The target is an HMA domain-containing protein from a Nitrospirota bacterium.

Target sequence: MAEIIIQIEGMECGHCAKEVSEALSGINGARKIRISLEKAFARIVFDESVTGADQMIGALDAIGFKAVLSDS

Starting nanobody, numbered sequentially along its chain: QVQLQESGGGLVQAGDSLRLSCTTSGSTFGLFDMGWFRQAPGEEREFGASINIGGNTDYADSVKGRFTISRDNAKNTVYLQMNSLKAEDTAVYYCAALSVLSDDEGFEYDYWGQGTQVTVSS

The two are predicted to dock like this:
Amino acid sequence: MAEIIIQIEGMECGHCAKEVSEALSGINGARKIRISLEKAFARIVFDESVTGADQMIGALDAIGFKAVLSDS
Amino acid sequence: QVQLQESGGGLVQAGDSLRLSCTTSGSTFGLFDMGWFRQAPGEEREFGASINIGGNTDYADSVKGRFTISRDNAKNTVYLQMNSLKAEDTAVYYCAALSVLSDDEGFEYDYWGQGTQVTVSS
């Protein structure tokens, strides 16, 4: 299991957070997700043998949200 | 405020099946990861199973193959189907919810039910 934080541009409302959470939670291997709307990031626990940051950033890009991996 | 209510516990024989339900009140159930935990007398509460908002599941080794967690978002309900019950499964079973929308840095469950007793006699 691994944990990452991604910063998400344009996530400014509850509907946006819901779309982001659904997209990330639908990724095979994604286990637990916390979304901070105020700070515009997601914390994700996932199975690194199944998925990774690239898949998560790609899933958000596909629904219109730009995202970058955060160091902390 | 989120409230969780478990139901479906009872006294059964070893080898029997039992289905637990947990209904949430007044909230956006689709934004909660759900879990089942259990606590036997004199022991610490232990993880049983979890299901996230995308339907991904996880199980403790002690229950894999015998227990199945599922959710029905239209009914705001999470289920635990327990098959091939053993005396070792005797415990109070707790429903728990983890809010996806949270500034918390950890992944401890945010809300807990009061528990339902499951007793498996041999």

All structures and effects on binding described here are computed predictions, not laboratory measurements.

With two substitutions in the nanobody's CDR3 loop, Ser99 to Ile and Glu105 to Asp, predicted binding holds about level. Position 99 hydrogen-bonds to target Arg34 through its backbone, which isoleucine can do as well as serine. Asp105 is shorter than glutamate and no longer rests against target Arg43, but keeps the salt bridge to it. The survival of both polar links probably explains the tolerance. The starting design remains the baseline.

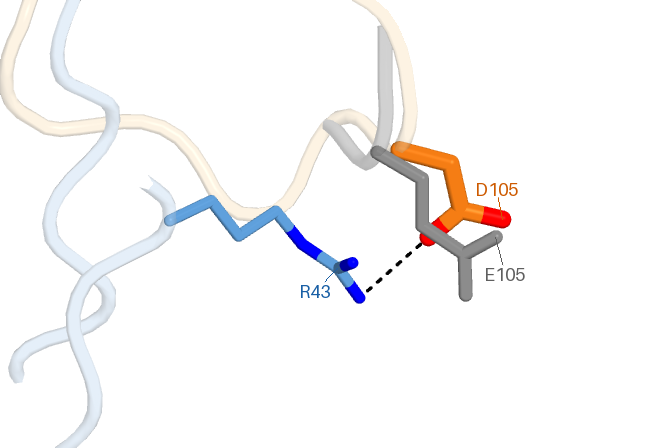
Glu105 to Asp beside target Arg43, with the old side chain in gray, the new one in orange and the target in blue. Each close-up shows one of several predicted models, with close polar atoms joined by dashes; the text counts only contacts that most of the models share.

For Asp33 to Asn with Gly106 to Lys, predicted binding to the target is lower. Residue 33, in CDR1, loses its negative charge but only grazes target Arg31, Lys32 and Ile33 in either form. Lys106 keeps glycine's backbone hydrogen bond to target Arg34. The contacts do not explain the decline, although both substitutions make the binder more positive near a basic stretch of the target. Neither is kept.

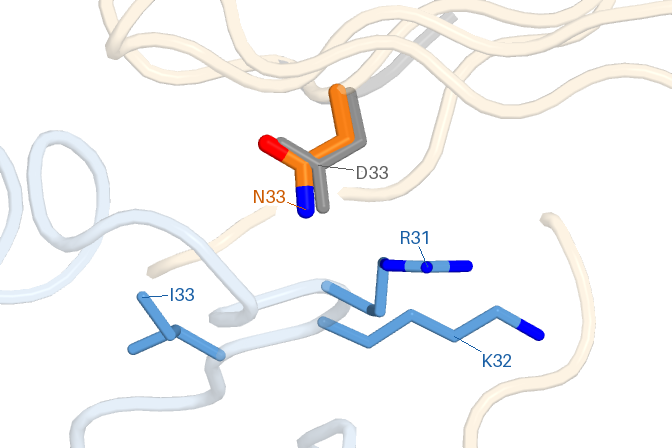
Asp33 to Asn near target Arg31, Lys32 and Ile33.

Owing to Ser102 to Trp and Phe107 to Tyr, the modelled complex weakens greatly. In the baseline, Ser102 lies against target Arg34 and pairs its backbone with that of Ile35, while Phe107 covers target Lys32, Ile33, Arg34, Arg43 and Val45. The variant cannot be placed reliably, so its contacts are unknown. A bulky indole or an added hydroxyl may fit poorly against these strands, and the pair is dropped.

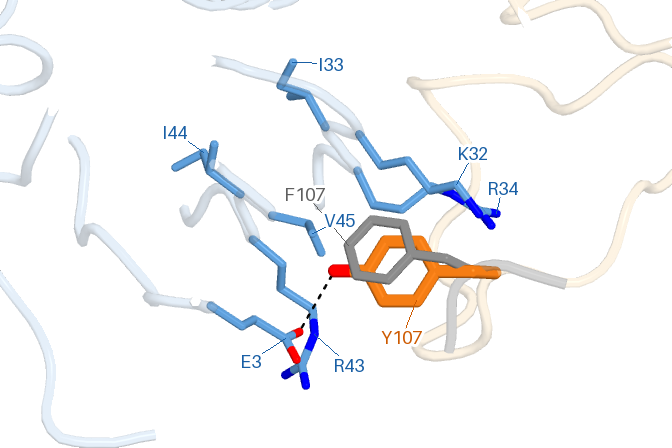
Phe107 to Tyr among target Glu3, Lys32, Ile33, Arg34, Arg43 and Val45.

With Leu31 to Thr and Gly106 to His, the nanobody is expected to bind about as tightly as before. Threonine takes over leucine's contact with Lys18 on the target helix, and His106 retains the backbone bond to target Arg34. Elsewhere, binder Val100 loses its packing with target Ile35, and binder Asp104 its salt bridge to Arg34, which suggests that neither contact is essential. The baseline is unchanged.

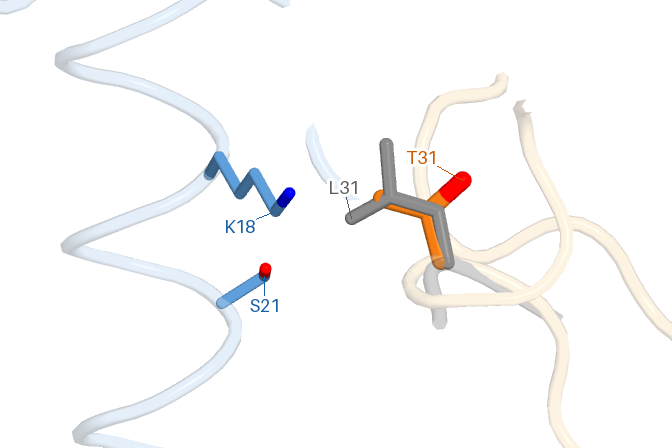
Leu31 to Thr beside target Lys18 and Ser21.

The variant combining Asp33 to Glu and Asn52 to Thr is predicted to bind less strongly than the baseline. Glu33, though longer, still only skims the target. In CDR2, the hydrogen bond from position 52 moves from the backbone of target Ala30 to that of Ser25. Binder Gly54 and Phe107 gain backbone hydrogen bonds to target Ser25 and Lys32, respectively, so the contacts offer no clear reason for the loss. Both substitutions are set aside.

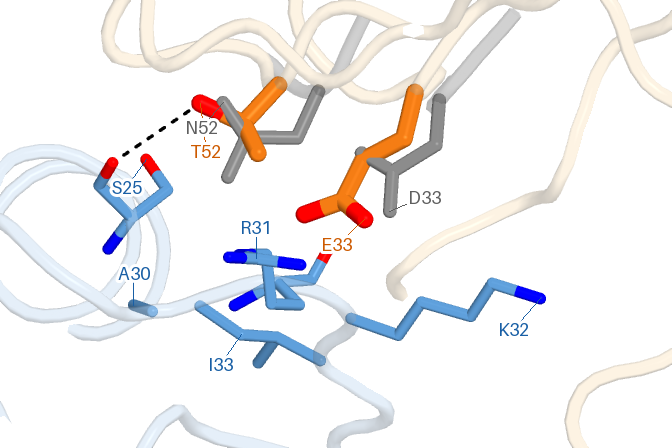
Asn52 to Thr and Asp33 to Glu with target Ser25, Ala30, Arg31, Lys32 and Ile33.

Predicted binding with Leu98 to Phe and Asp103 to Glu improves. Leucine meets only target Arg34, whereas the broad phenyl ring spans Lys32, Ile33 and Arg34, a stretch where even the charged residues offer hydrocarbon stems. Glu103 keeps the hydrogen bond to target Ser36, settles against Ser36 and Glu38, and adds hydrogen bonds to the backbone of Leu37 and Glu38. Its extra reach may offset the continuing repulsion from Glu38.

Binder Leu101 and Tyr109 also gain contact with target Ala17 and Lys32, respectively, while CDR2 loses its bonds to target Ala30, and binder Val100 its packing with Ile35. Either substitution could drive the gain, and both enter the baseline.

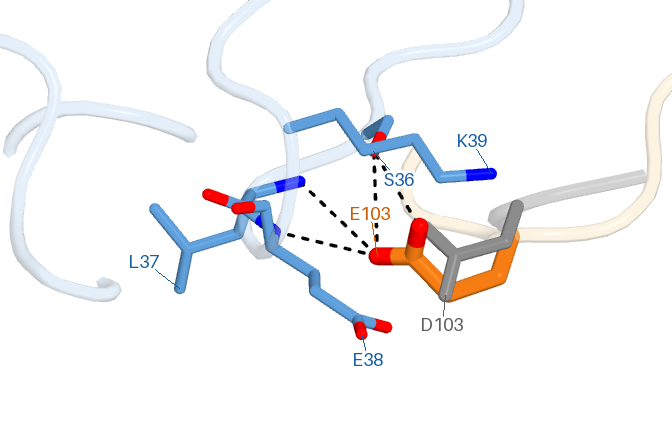
Asp103 to Glu beside target Ser36, Leu37, Glu38 and Lys39.

For Phe98 to Tyr with Phe107 to Gln, computed binding is far lower. The two baseline rings both lie over target Lys32, Ile33 and Arg34, and no dependable arrangement emerges for their more polar replacements. This second setback involving position 107 suggests a preference for phenylalanine, although neither variant changes it alone. Both phenylalanines stay.

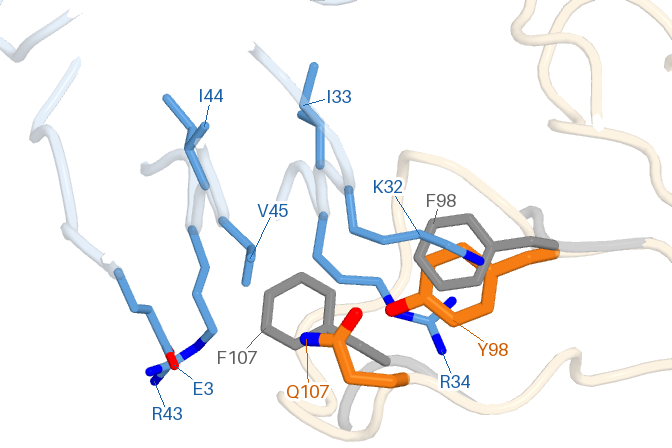
Phe107 to Gln and Phe98 to Tyr, laid onto the earlier design's pose, with target Lys32, Ile33, Arg34, Arg43 and Val45.

With Ile53 to Ala and Gly106 to Tyr, the predicted complex weakens sharply. Ile53 rests on Ser21, Glu22 and Ser25 of the target helix, whereas alanine's methyl group scarcely reaches Ser25. Tyr106 preserves the backbone bond to target Arg34, and binder Val100 regains its packing with Ile35. Lost coverage of the helix is a plausible cause, though tyrosine may carry its own cost. The variant is discarded.

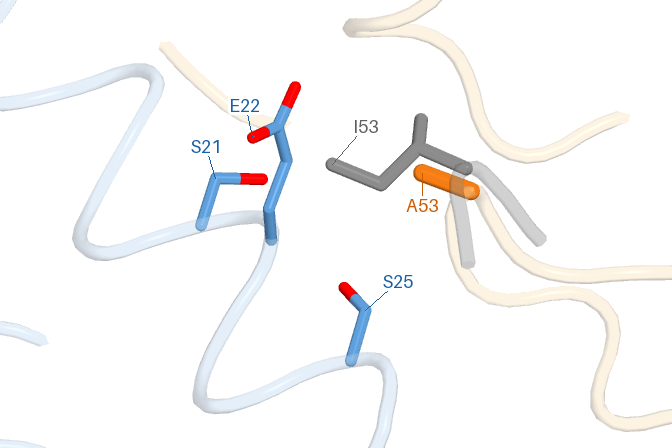
Ile53 to Ala facing target Ser21, Glu22 and Ser25.

With Asn52 to Arg and Ser102 to Thr, the nanobody is expected to bind much less tightly. Asn52 in this baseline hydrogen-bonds to the backbone of target Ser25; arginine instead leans on Ser25 and bonds to the backbone of Ala30. Thr102 keeps serine's contacts. However, binder Ile53 loses its packing with Ser25, Glu103 its bond to the target's Glu38 backbone, and Asp104 its salt bridge. The larger side chains may be displacing their neighbors, and neither is retained.

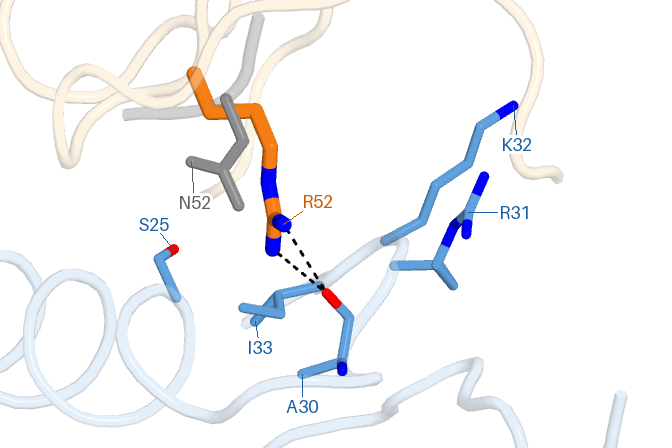
Arg replacing Asn52 near target Ser25, Ala30, Arg31, Lys32 and Ile33.

The variant carrying only Leu101 to Phe is predicted to bind less strongly than the baseline. The ring keeps leucine's contacts with target Ala17 and Ile35 and adds Lys18. Meanwhile, binder Glu103 loses its bonds to the backbone of target Leu37 and Glu38, and binder Asp104 its bridge to Arg34. Extra bulk here seems to disturb the loop farther along, so leucine stays.

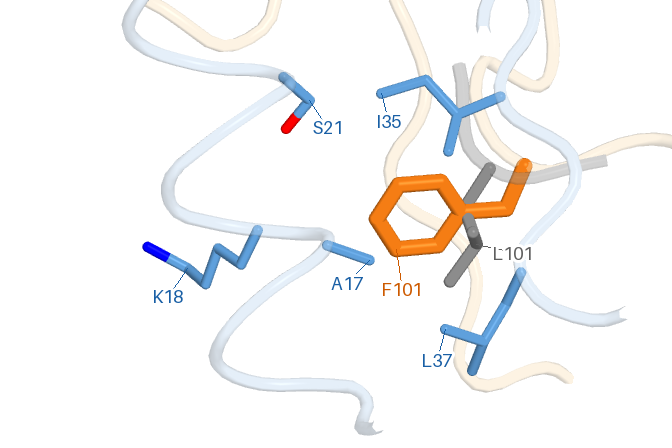
Leu101 to Phe among target Ala17, Lys18, Ser21, Ile35 and Leu37.

Modelled binding with Phe98 to Met and Leu101 to Lys worsens greatly. Methionine retains only the ring's contact with target Arg34. Lysine brings a charge to the nonpolar patch at target Ala17 and Ile35 and hardly engages it. CDR2 regains its bonds to target Ala30, but binder Asn52 parts from Ser25, Asp104 from Arg34 and Tyr109 from Lys32. Poorer hydrophobic packing at both substituted sites probably contributes, and the baseline stands.

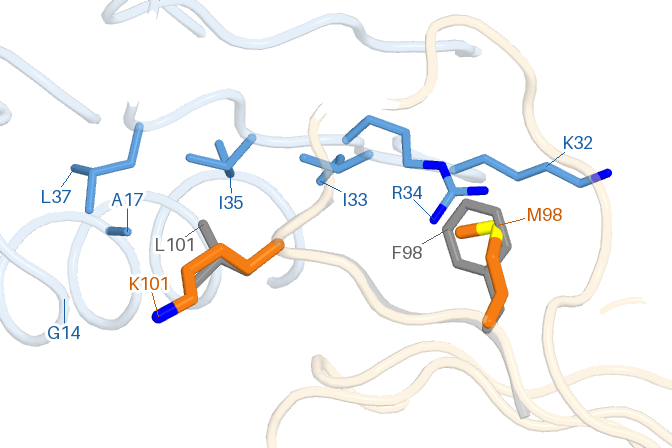
Phe98 to Met and Leu101 to Lys with target Ala17, Lys32, Ile33, Arg34 and Ile35.

For Ser102 to Ala with Gly106 to Ala, predicted binding is lower. Ala102 preserves the contacts with target Arg34 and Ile35, and Ala106 the backbone bond to Arg34. Although CDR2 again bonds to target Ala30, binder Phe98 slips off Ile33 and Tyr109 off Lys32. Removing a hydroxyl or restricting a flexible glycine may subtly reshape CDR3. Neither alanine is carried forward.

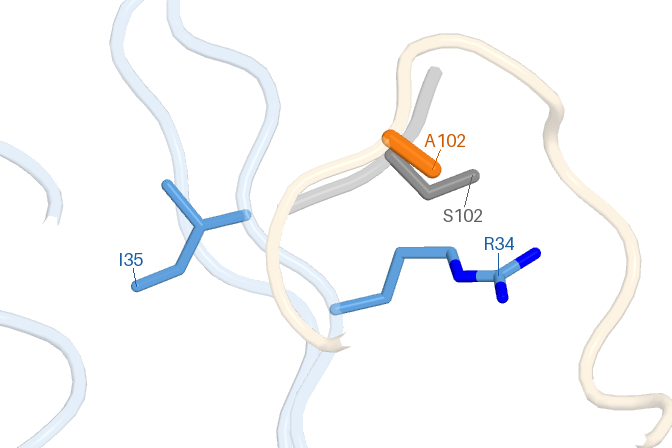
Ser102 to Ala beside target Arg34 and Ile35.

Owing to Val100 to Asp alone, the computed complex weakens severely. Valine sits against target Ile33 while its backbone hydrogen-bonds to that of Ile35, as neighboring strands do in a sheet. The aspartate variant yields no trustworthy bound structure. A likely reason is that a carboxylate is costly to strip of water beside a nonpolar surface, and aspartate also favors strand geometry less than valine. Val100 is retained.

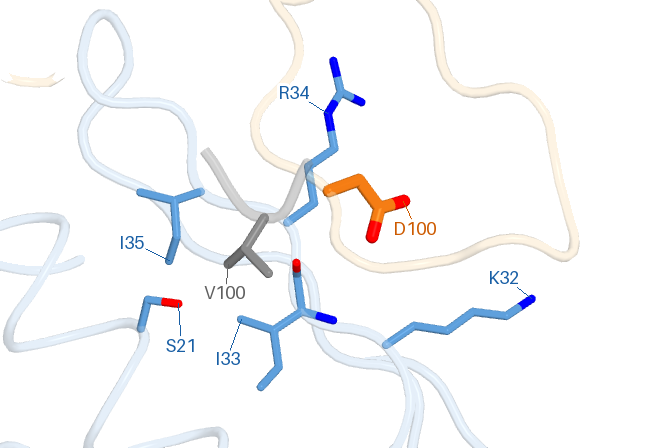
Val100 to Asp with target Ser21, Lys32, Ile33, Arg34 and Ile35.

With Leu101 to Ile, the nanobody is expected to bind more tightly. Leucine contacts target Ala17 and Ile35 and isoleucine only Ala17, so the contacts do not account for the gain. Isoleucine has the same size but branches closer to the backbone, which may steady the extended segment between binder Val100 and Ser102, both bonded to Ile35. Ile101 joins the baseline.

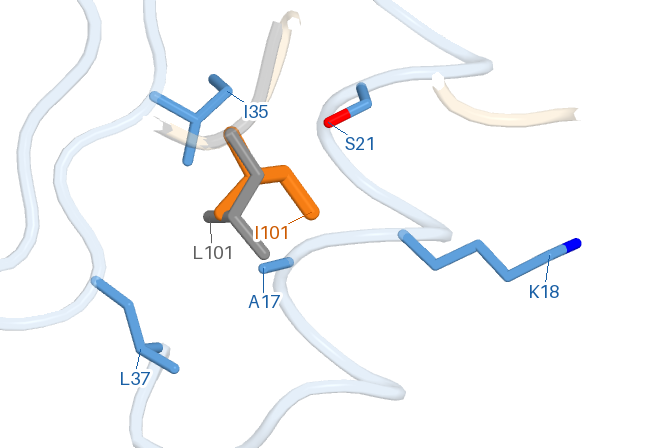
Leu101 to Ile among target Ala17, Lys18, Ser21, Ile35 and Leu37.

The variant with Gly54 to Tyr and Asn56 to Tyr is predicted to bind more strongly than the baseline. Glycine only brushes target Ser25, whereas Tyr54 lies over Ser25 and Gly26. Position 56 exchanges a hydrogen bond to the backbone of target Ser25 for one to that of Gly26, and now rests against Gly26 and Asn28. Binder Tyr109 loses its packing with target Lys32. The small residues at the helix end probably leave room for flat rings to approach closely. The tyrosines are adopted together, their separate contributions unknown.

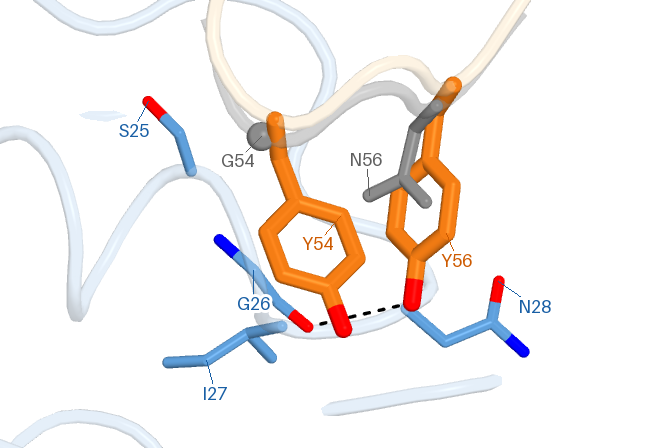
Asn56 to Tyr and Gly54 to Tyr beside target Ser25, Gly26, Ile27 and Asn28.

Predicted binding with Ile101 to Leu and Tyr109 to His worsens drastically. In the baseline, Ile101 contacts target Ala17 and Tyr109 only skirts Lys32; the variant's position on the target is uncertain. Because earlier baselines accommodate Leu101, reversion alone seems an incomplete explanation. Tyr109 may support the shape of CDR3, but this pair cannot establish that. Neither substitution is kept.

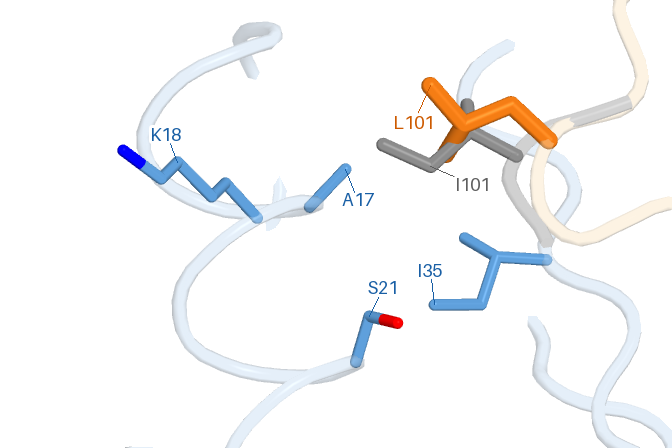
Ile101 to Leu near target Ala17, Lys18, Ser21 and Ile35.

The best design thus carries Gly54 to Tyr, Asn56 to Tyr, Leu98 to Phe, Leu101 to Ile and Asp103 to Glu. Its interface is modelled with confidence, and its predicted binding is far stronger than that of the starting nanobody.

Final sequence: QVQLQESGGGLVQAGDSLRLSCTTSGSTFGLFDMGWFRQAPGEEREFGASINIYGYTDYADSVKGRFTISRDNAKNTVYLQMNSLKAEDTAVYYCAAFSVISEDEGFEYDYWGQGTQVTVSS

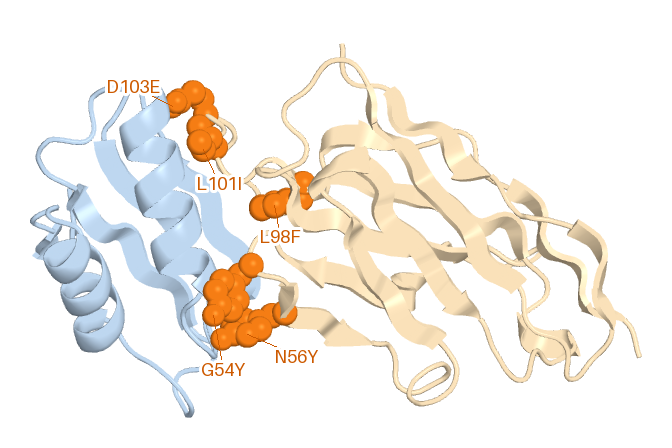
The whole final complex, with the target in pale blue, the binder in pale orange and side chains that differ from the start as orange spheres.

The predictions favor a binder whose CDR3 follows the target strand from Lys32 to Ser36. The backbones of binder Val100 and Ser102 pair with target Ile35, while target Arg34 is held by the backbones of binder positions 99, 106 and 108 and a salt bridge from Asp110. Around this core, the preferred binder side chains are phenylalanine at 98 and 107, valine at 100, isoleucine at 101 and a glutamate at 103 that reaches the adjoining target loop. In CDR2, the favored combination is Ile53 on the target helix and tyrosines at 54 and 56 over its end.

The clearest things to avoid are a negative charge at 100 and an aromatic ring at 101. Paired substitutions also argue, less directly, against polar groups at 98 and 107, lysine at 101, a shortened side chain at 53, and replacing Asp33, Asn52, Ser102 or Tyr109. Added bulk is predicted to help where it covers more of the target while leaving the hydrogen bonds of CDR3 in place.